The target is a co-chaperone DjlA N-terminal domain-containing protein from Betaproteobacteria: MMRPYPPNSAEAIARLLAMFLVTDGEMDHHEIEALEELNAYEVLGLGRKQFMDVLISYCDDISDEADEQDGTIHLIDKQRIDNLLTDVTDRSRRILACALAIDVTKSDGQISDPEMALLRYMMDSWEITLEDIENEFVRQ

The starting binder is a nanobody (VHH): QVQLVESGGGLVRTGGSLRLSCAASGSDLVFYILKWYRQAPGLQREWIATIYPLGPAEYASSVEGRFTGSRENEETVYLYLNNLEPEDTAVYYCEVTHVFTKKTYWGQGTQVTVSS

This is the structural model for those sequences.
């Protein structure tokens, strides 16, 4: 039920960030403001409205995946996460996405346990290490 | 360190087309915001396009609809120039800014000349 985005696109990566924003059940105003402070829109090349359209679309799509037995919306679902991770196949774009996700999740001073688990899962699935990310900060 | 080389300039008639490229060695351009500028003789350098890391682009009004930026591989970004006019005659430069370090690099420029 997830709408398709082009592989390796700005929208595909923006949707991964949206997944992090909703992981703990709330869209935190501080996390949304952090996107503006971290210049994430400039990296994505999307405006605030375009990003919010992606976020709203993500929320709608996961609502359509509500549990058939009790109507529960699962904010963390391994099959969904795996499907979304296939949208980004380029290694440099995977590193970029991980760096943005770290910045978004750290915006309020701490990473929640669900966000940390999601981040570790994403990095492990893509075989991206913290060293891979750090190397782009010290690239000569 | 990024070394940038623009290419693809040349002489073309009014209404013609060219493909400029900005090629990097030693780095993946996906980590860079890439901008195209041009400078006609006696004029100040003019911003004409920004091509964001993930592919979206914006254009100056003077070239919108005629110029298209494209990221087709890791090391090269293209600028397609269509429906060229004599007023497009300039040296075209690419500038890249790393999204994390904010370090900026420039190419040497490539000449575009549009004849009537």
């Amino acid at each position: 039920m997830m709408r398709p985005y082009p592989p390796n696109s700005a929208e595909a990566i923006a949707r991964l960030l949206a997944m992090f924003l909703v992981t703990d059940g709330e869209m935190d105003h501080h996390e949304i403001e952090a996107l503006e402070e971290l210049n994430a829109y400039e990296v994505l090349g999307l405006g605030r409205k375009q990003f919010m359209d992606v976020l709203i679309s993500y929320c709608d799509d996961i609502s359509d995946e509500a549990d058939e037995q009790d109507g529960t919306i699962h904010l963390i679902d391994k099959q969904r996460i795996d499907n979304l991770l296939t949208d980004v196949t380029d290694r440099s774009r995977r590193i970029l996405a991980c760096a943005l996700a770290i910045d978004v999740t750290k915006s309020d001073g701490q990473i929640s346990d669900p966000e940390m688990a999601l981040l570790r899962y994403m990095m492990d699935s893509w075989e991206i290490t913290l060293e891979d990310i750090e190397n782009e900060f010290v690239r000569q | 360190q990024v070394q940038l080389v623009e290419s693809g300039g040349g002489l073309v008639r009014t209404g013609g087309s060219l493909r400029l490229s900005c090629a990097a060695s030693g780095s993946d351009l996906v980590f860079y915001i890439l901008k195209w500028y041009r400078q006609a003789p006696g004029l100040q350098r003019e911003w004409i396009a920004t091509i964001y890391p993930l592919g979206p682009a914006e254009y100056a009004s003077s070239v919108e609809g005629r110029f298209t930026g494209s990221r087709e591989n890791e090391e090269t970004v293209y600028l397609y120039l269509n429906n060229l006019e004599p007023e497009d005659t300039a040296v075209y430069y690419c500038e890249v800014t790393h999204v994390f370090t904010k370090k900026t690099y420039w190419g040497q420029g490539t000449q575009v000349t549009v004849s009537s």

The site is largely helical, with hydrophobic target residues such as Ile13, Val43, Leu44, Leu96 and Phe137 alongside the acidic Glu42 and Glu136. The nanobody meets it with all three binding loops, CDR1 to CDR3. Numbering is sequential along each chain, not by an antibody scheme, and every mutation is in the binder. All structures and binding changes are computed predictions, not measurements.

## Mutant 1

Following mutation of leucine 54 to valine and lysine 102 to alanine, the nanobody is predicted to bind far more weakly than the starting design. In CDR2, Leu54 rests against target Ala10, Ile13, Leu44, Arg93 and Leu96, whereas CDR3 Lys102 only grazes target Asn39. The mutant cannot be placed reliably, but the shorter valine may underfill a largely hydrophobic pocket.

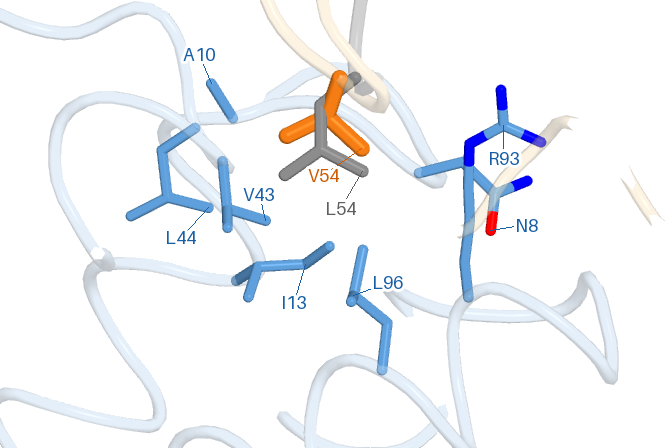
Leucine 54 (gray) to valine (orange), with target residues including Ile13, Leu44 and Leu96 in blue. Only one of the repeated predictions is pictured each time, with dashes for its possible hydrogen bonds; the description keeps to bonds found in a majority of the models.

## Mutant 2

As a result of changing leucine 54 to phenylalanine and glutamate 58 to lysine, predicted affinity is gained. Phe54 keeps most of the leucine's partners, trading target Ala10 for Asn8 and Val43, and probably fills the pocket better. Also in CDR2, Lys58 hydrogen-bonds to the target Gly45 backbone, where glutamate had no stable contact. Binder Pro53 adds a backbone hydrogen bond to target Arg93. Either mutation may be responsible, and both pass into the current lead.

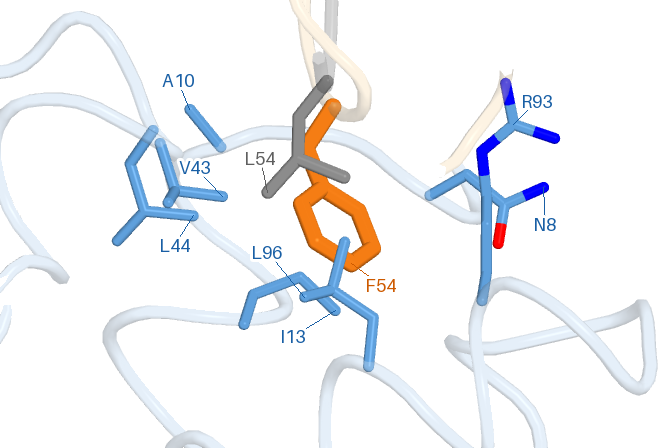
Leucine 54 to phenylalanine, among target Asn8, Ile13, Val43 and Leu96.

## Mutant 3

The lead is altered by mutating phenylalanine 31 to methionine and tyrosine 52 to isoleucine. Its modelled grip is thereby greatly loosened. CDR1 Phe31 had covered target Ser92, Ile95, Leu96 and Glu136, and CDR2 Tyr52 had lain against target Gly45. No dependable complex emerges, so a need for flat rings here is only an inference.

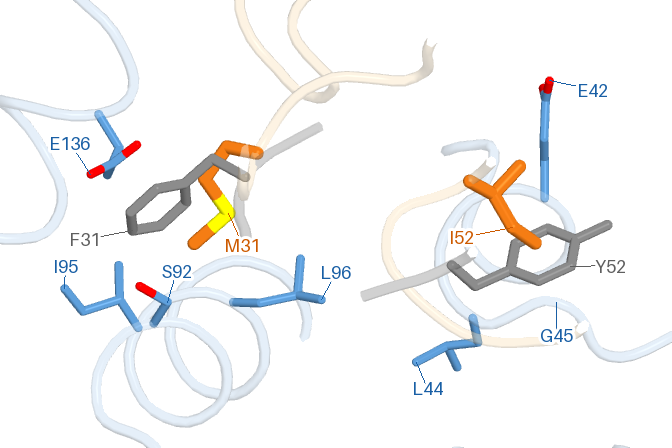
Phenylalanine 31 to methionine and tyrosine 52 to isoleucine, with target Gly45 and Ile95.

## Mutant 4

For isoleucine 33 to asparagine with phenylalanine 100 to tyrosine, the computed result is a large loss of binding. CDR1 Asn33 retains little of the isoleucine's contact with target Glu42. In CDR3, Tyr100 hydrogen-bonds to target Asp103 and the Ala99 backbone but loses target Leu96. The new polar bonds apparently fail to repay the lost packing.

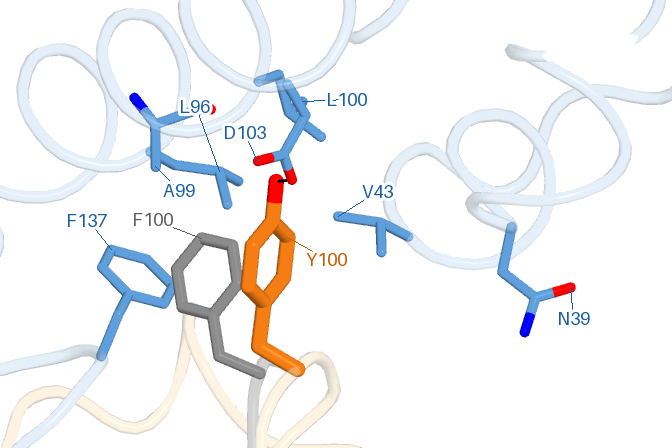
Phenylalanine 100 to tyrosine, with target Leu96, Ala99 and Asp103.

## Mutant 5

The mutant carrying proline 53 to glutamate and phenylalanine 100 to isoleucine is built from the current lead. It is predicted to be much the weaker binder, with no settled orientation. CDR2 Pro53 had touched target Val43 and Leu96, and binder Phe100 target Leu96, Ala99 and Phe137. A charge and a smaller, branched side chain may both fit this nonpolar surface poorly.

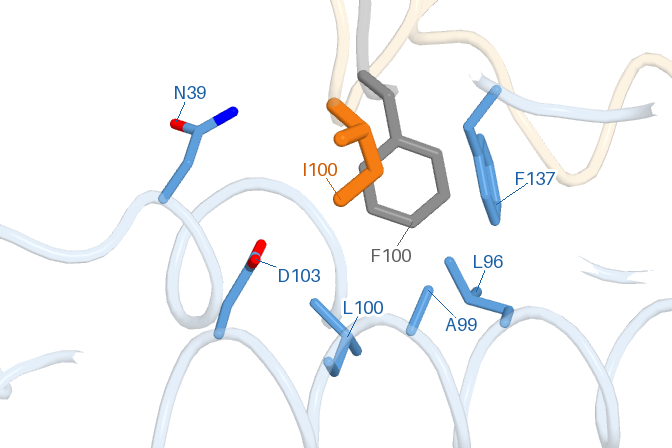
Phenylalanine 100 to isoleucine, with target Leu96, Ala99 and Phe137.

## Mutant 6

After mutation of phenylalanine 31 to leucine and tyrosine 52 to phenylalanine, binding is expected to be far weaker. The new contacts are uncertain. Leucine may not span the surface that the Phe31 ring covers, from target Ser92 to Glu136, although removing the tyrosine hydroxyl near target Gly45 could also contribute.

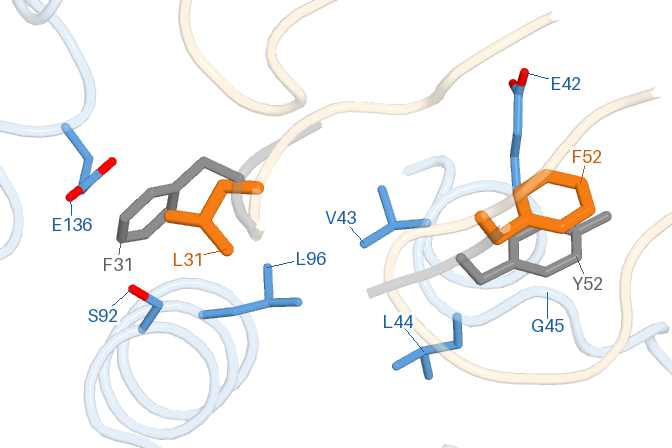
Phenylalanine 31 to leucine and tyrosine 52 to phenylalanine, with target Gly45, Ser92 and Glu136.

## Mutant 7

As a result of changing tyrosine 52 to phenylalanine and phenylalanine 54 back to leucine, predicted affinity is lost. Phe52 keeps target Gly45 and adds Glu42. Leu54 regains target Ala10 but releases Asn8 and Val43, and the loop's backbone hydrogen bonds to target Asn8 and Arg93 disappear. This supports a ring at position 54 without isolating its effect.

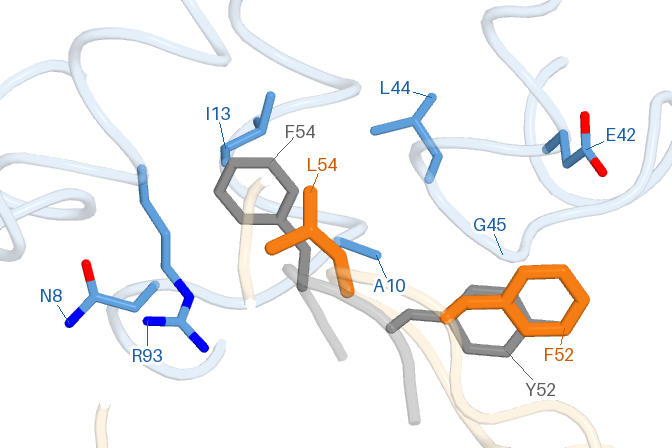
Phenylalanine 54 to leucine and tyrosine 52 to phenylalanine, with target Asn8, Ala10 and Glu42.

## Mutant 8

Mutating tyrosine 32 to asparagine and phenylalanine 100 to histidine sharply loosens the modelled grip, leaving no trustworthy complex. The short asparagine may be unable to reproduce the hydrogen bond from CDR1 Tyr32 to target Gln140. Histidine keeps a ring but is probably too polar for target Leu96, Ala99 and Phe137.

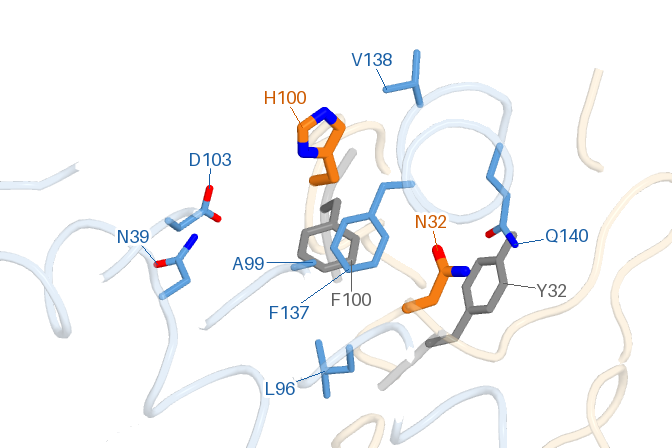
Phenylalanine 100 to histidine and tyrosine 32 to asparagine, with target Phe137 and Gln140.

## Mutant 9

For isoleucine 33 to leucine with threonine 97 to arginine, the computed result is a gain in binding over the current lead. Leu33 lies against target Glu42 as isoleucine did. In CDR3, Thr97 had no lasting contact, whereas the long, positive Arg97 forms a salt bridge with that same glutamate. The bridge is the likelier cause, though untested alone, and both mutations are kept.

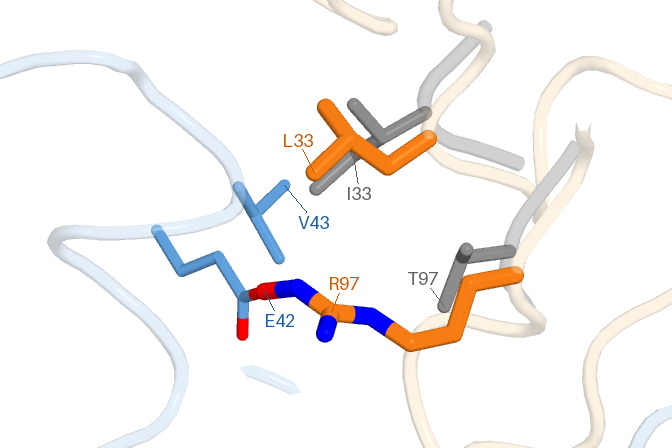
Isoleucine 33 to leucine and threonine 97 to arginine, with target Glu42 and Val43.

## Mutant 10

The mutant with phenylalanine 54 to histidine and phenylalanine 100 to methionine derives from this new lead. It is predicted to be by far the weaker binder, and its placement is unresolved. It plausibly weakens both hydrophobic anchors, putting a polar ring by target Ile13 and Leu44 and a flexible chain by target Ala99 and Phe137.

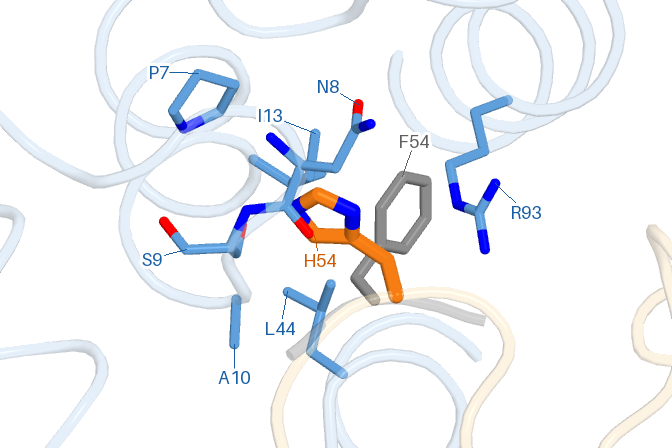
Phenylalanine 54 to histidine, overlaid on the earlier pose, with target Ile13 and Leu44.

## Mutant 11

Following mutation of valine 30 to tyrosine and valine 99 to histidine, the nanobody is predicted to bind much more weakly. CDR1 Val30 had sat against target Ser92 and Arg93. CDR3 Val99 had touched target Val43, its backbone hydrogen-bonding to target Asn39. The larger rings may crowd these positions, but no reliable structure confirms this.

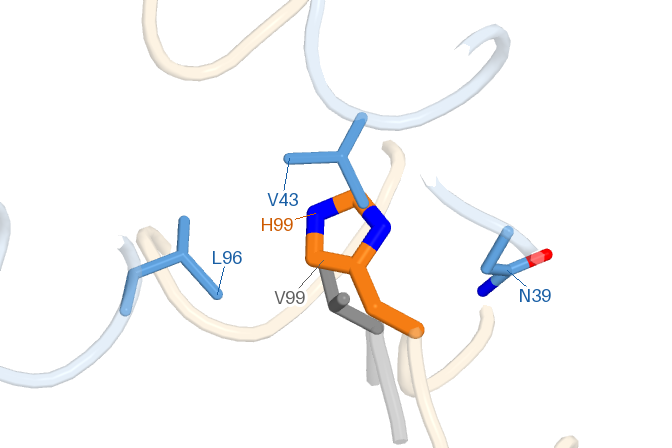
Valine 99 to histidine, with target Asn39, Val43 and Leu96.

## Mutant 12

On changing serine 27 to tryptophan and valine 99 to asparagine, much of the predicted affinity is lost. CDR1 Trp27, like serine, merely brushes target Arg139. Asn99 still meets target Val43 but loses the backbone bond to target Asn39, while binder Pro53 parts from target Arg93 and Leu96. A polar amide is probably a poor partner for the target valine.

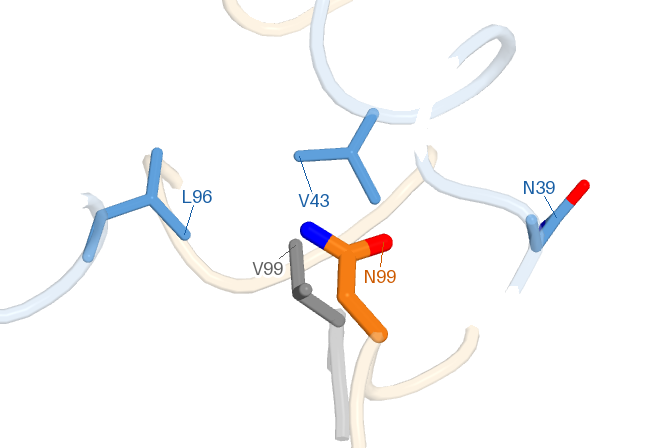
Valine 99 to asparagine, with target Asn39, Val43 and Leu96.

## Mutant 13

CDR1 is altered by mutating serine 27 to aspartate and tyrosine 32 to arginine. The modelled grip is thereby greatly loosened, and no clear binding mode remains. In the lead, these residues only skim target Arg139 and Gln140, respectively, so their contacts do not explain the loss.

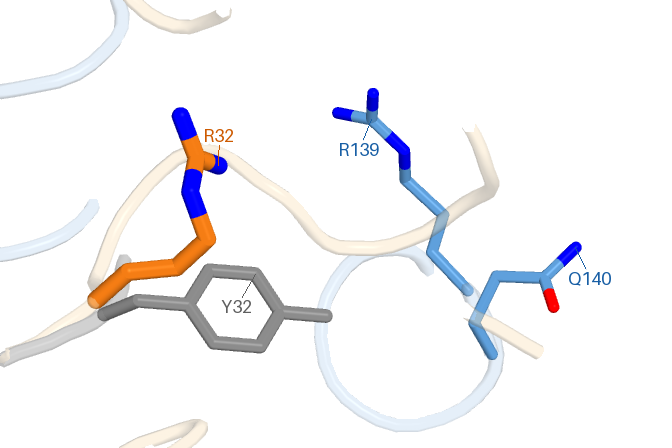
Tyrosine 32 to arginine, overlaid on the earlier pose, with target Arg139 and Gln140.

## Mutant 14

For proline 56 to valine with histidine 98 to lysine, the predicted result is a gain in binding over the current lead. CDR2 Val56 rests on target Gly45, where the lead's proline had no persistent contact. CDR3 His98 hardly reached target Glu136, but Lys98 forms a salt bridge with it, hydrogen-bonds to its backbone and lies against target Phe137. Lysine's length and charge seem well matched to this spot, although the credit may be shared. Both mutations are carried forward.

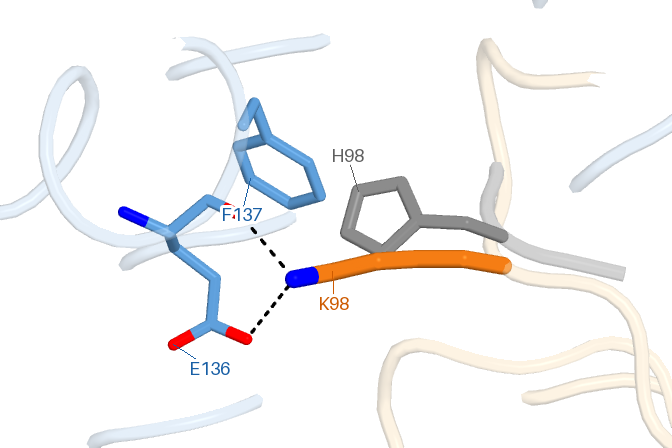
Histidine 98 to lysine, with target Glu136 and Phe137.

## Mutant 15

Built from the updated lead, the mutant with valine 99 to isoleucine and phenylalanine 100 to arginine is predicted to be the weaker binder. Ile99 adds contact with target Leu96. Arg100 forms a salt bridge with target Asp103 but gives up the ring's contacts with target Asn39, Leu96 and Leu100. Packing appears to be worth more here than charge pairing.

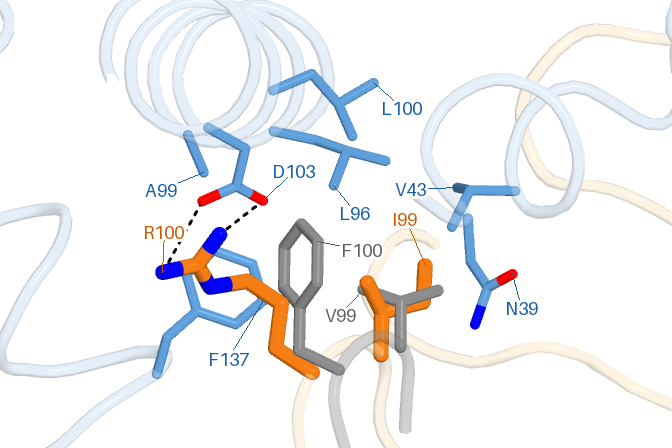
Phenylalanine 100 to arginine and valine 99 to isoleucine, with target Leu96 and Asp103.

## Mutant 16

Following mutation of proline 53 to aspartate and phenylalanine 54 to tyrosine, binding is expected to be far weaker, with no credible complex. Aspartate would replace the rigid proline with a charge beside target Val43 and Leu96. Tyrosine would bring a hydroxyl into the pocket at target Ile13 and Leu44. Burying either group could be costly.

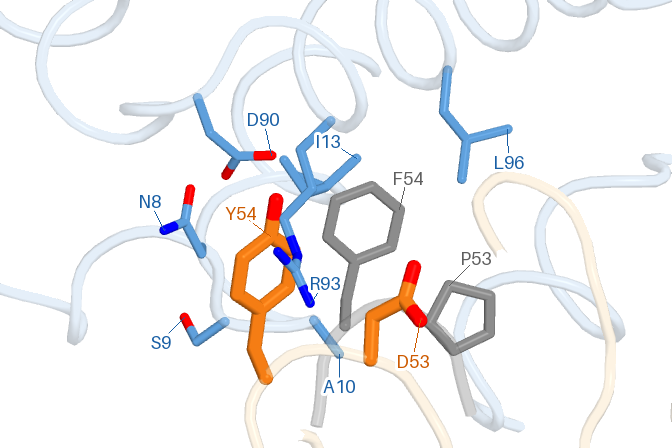
Phenylalanine 54 to tyrosine and proline 53 to aspartate, overlaid on the earlier pose, with target Ile13 and Leu96.

## Mutant 17

As a result of changing serine 27 to alanine and valine 30 to leucine, predicted affinity falls. Neither residue at position 27 engages the target steadily, and Leu30 keeps the valine's contacts with target Ser92 and Arg93. However, binder Pro53 loses its backbone hydrogen bond to that arginine, perhaps disturbed by the bulkier leucine.

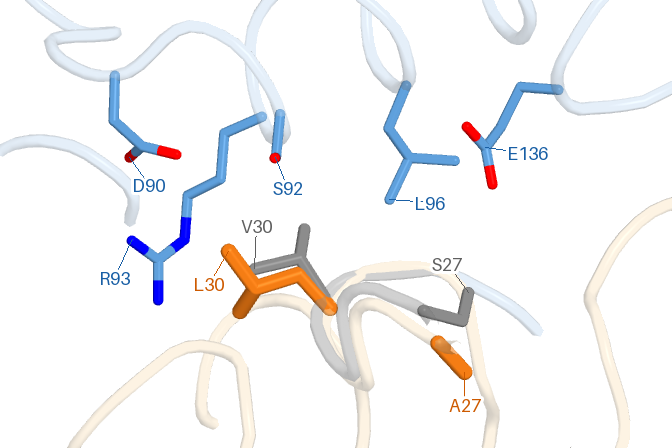
Valine 30 to leucine and serine 27 to alanine, with target Ser92 and Arg93.

## Mutant 18

The lead is altered by mutating phenylalanine 54 to threonine and valine 56 to tyrosine. Its modelled grip is thereby much loosened. Thr54 hydrogen-bonds to the target Leu44 backbone but no longer reaches target Ile13, Val43, Arg93 or Leu96. Tyr56 adds target Leu46, while binder Lys58 loses its bond to target Gly45. The underfilled pocket probably dominates.

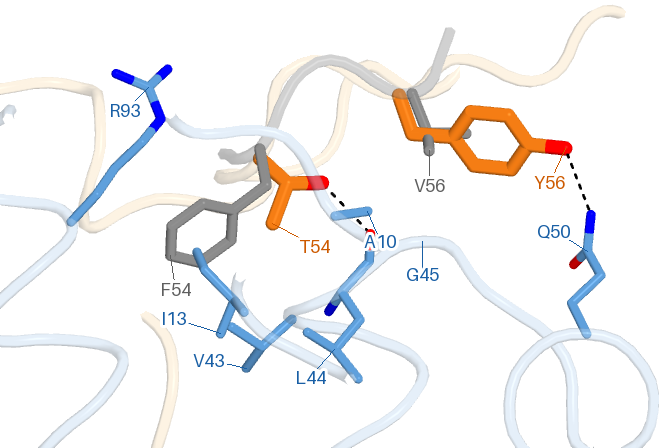
Phenylalanine 54 to threonine and valine 56 to tyrosine, with target Ile13, Leu44 and Gly45.

## Final design and site preferences

Mutant 14 is the best design, predicted to bind far more strongly than the start. It carries the new residues Leu33, Phe54, Val56, Lys58, Arg97 and Lys98: QVQLVESGGGLVRTGGSLRLSCAASGSDLVFYLLKWYRQAPGLQREWIATIYPFGVAKYASSVEGRFTGSRENEETVYLYLNNLEPEDTAVYYCEVRKVFTKKTYWGQGTQVTVSS

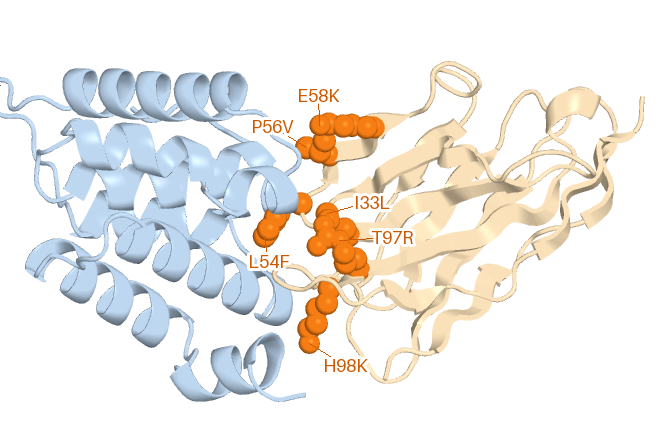
The final complex, with the target pale blue, the binder pale orange and the changed side chains as orange spheres.

The predictions favor an interface built on nonpolar aromatic rings. Binder Phe54 fills the pocket at target Ile13, Val43, Leu44 and Leu96, binder Phe100 covers target Leu96, Ala99, Leu100 and Phe137, and binder Phe31 lies on target Ser92 and Ile95. Around them, the favored binder keeps Tyr52 and the compact, nonpolar Val30, Pro53, Val56 and Val99. Long, positive side chains suit the polar surroundings, with binder Arg97 pairing with target Glu42, Lys98 with target Glu136, and Lys58 with the target Gly45 backbone.

The predictions disfavor smaller or more polar residues at binder positions 54 and 100, even where they add a hydrogen bond or salt bridge. They also weigh against acids at 53, extra bulk at 30, polar residues at 99 and loss of the rings at 31 and 32. Because every mutation comes paired with another, each single-position preference remains an inference.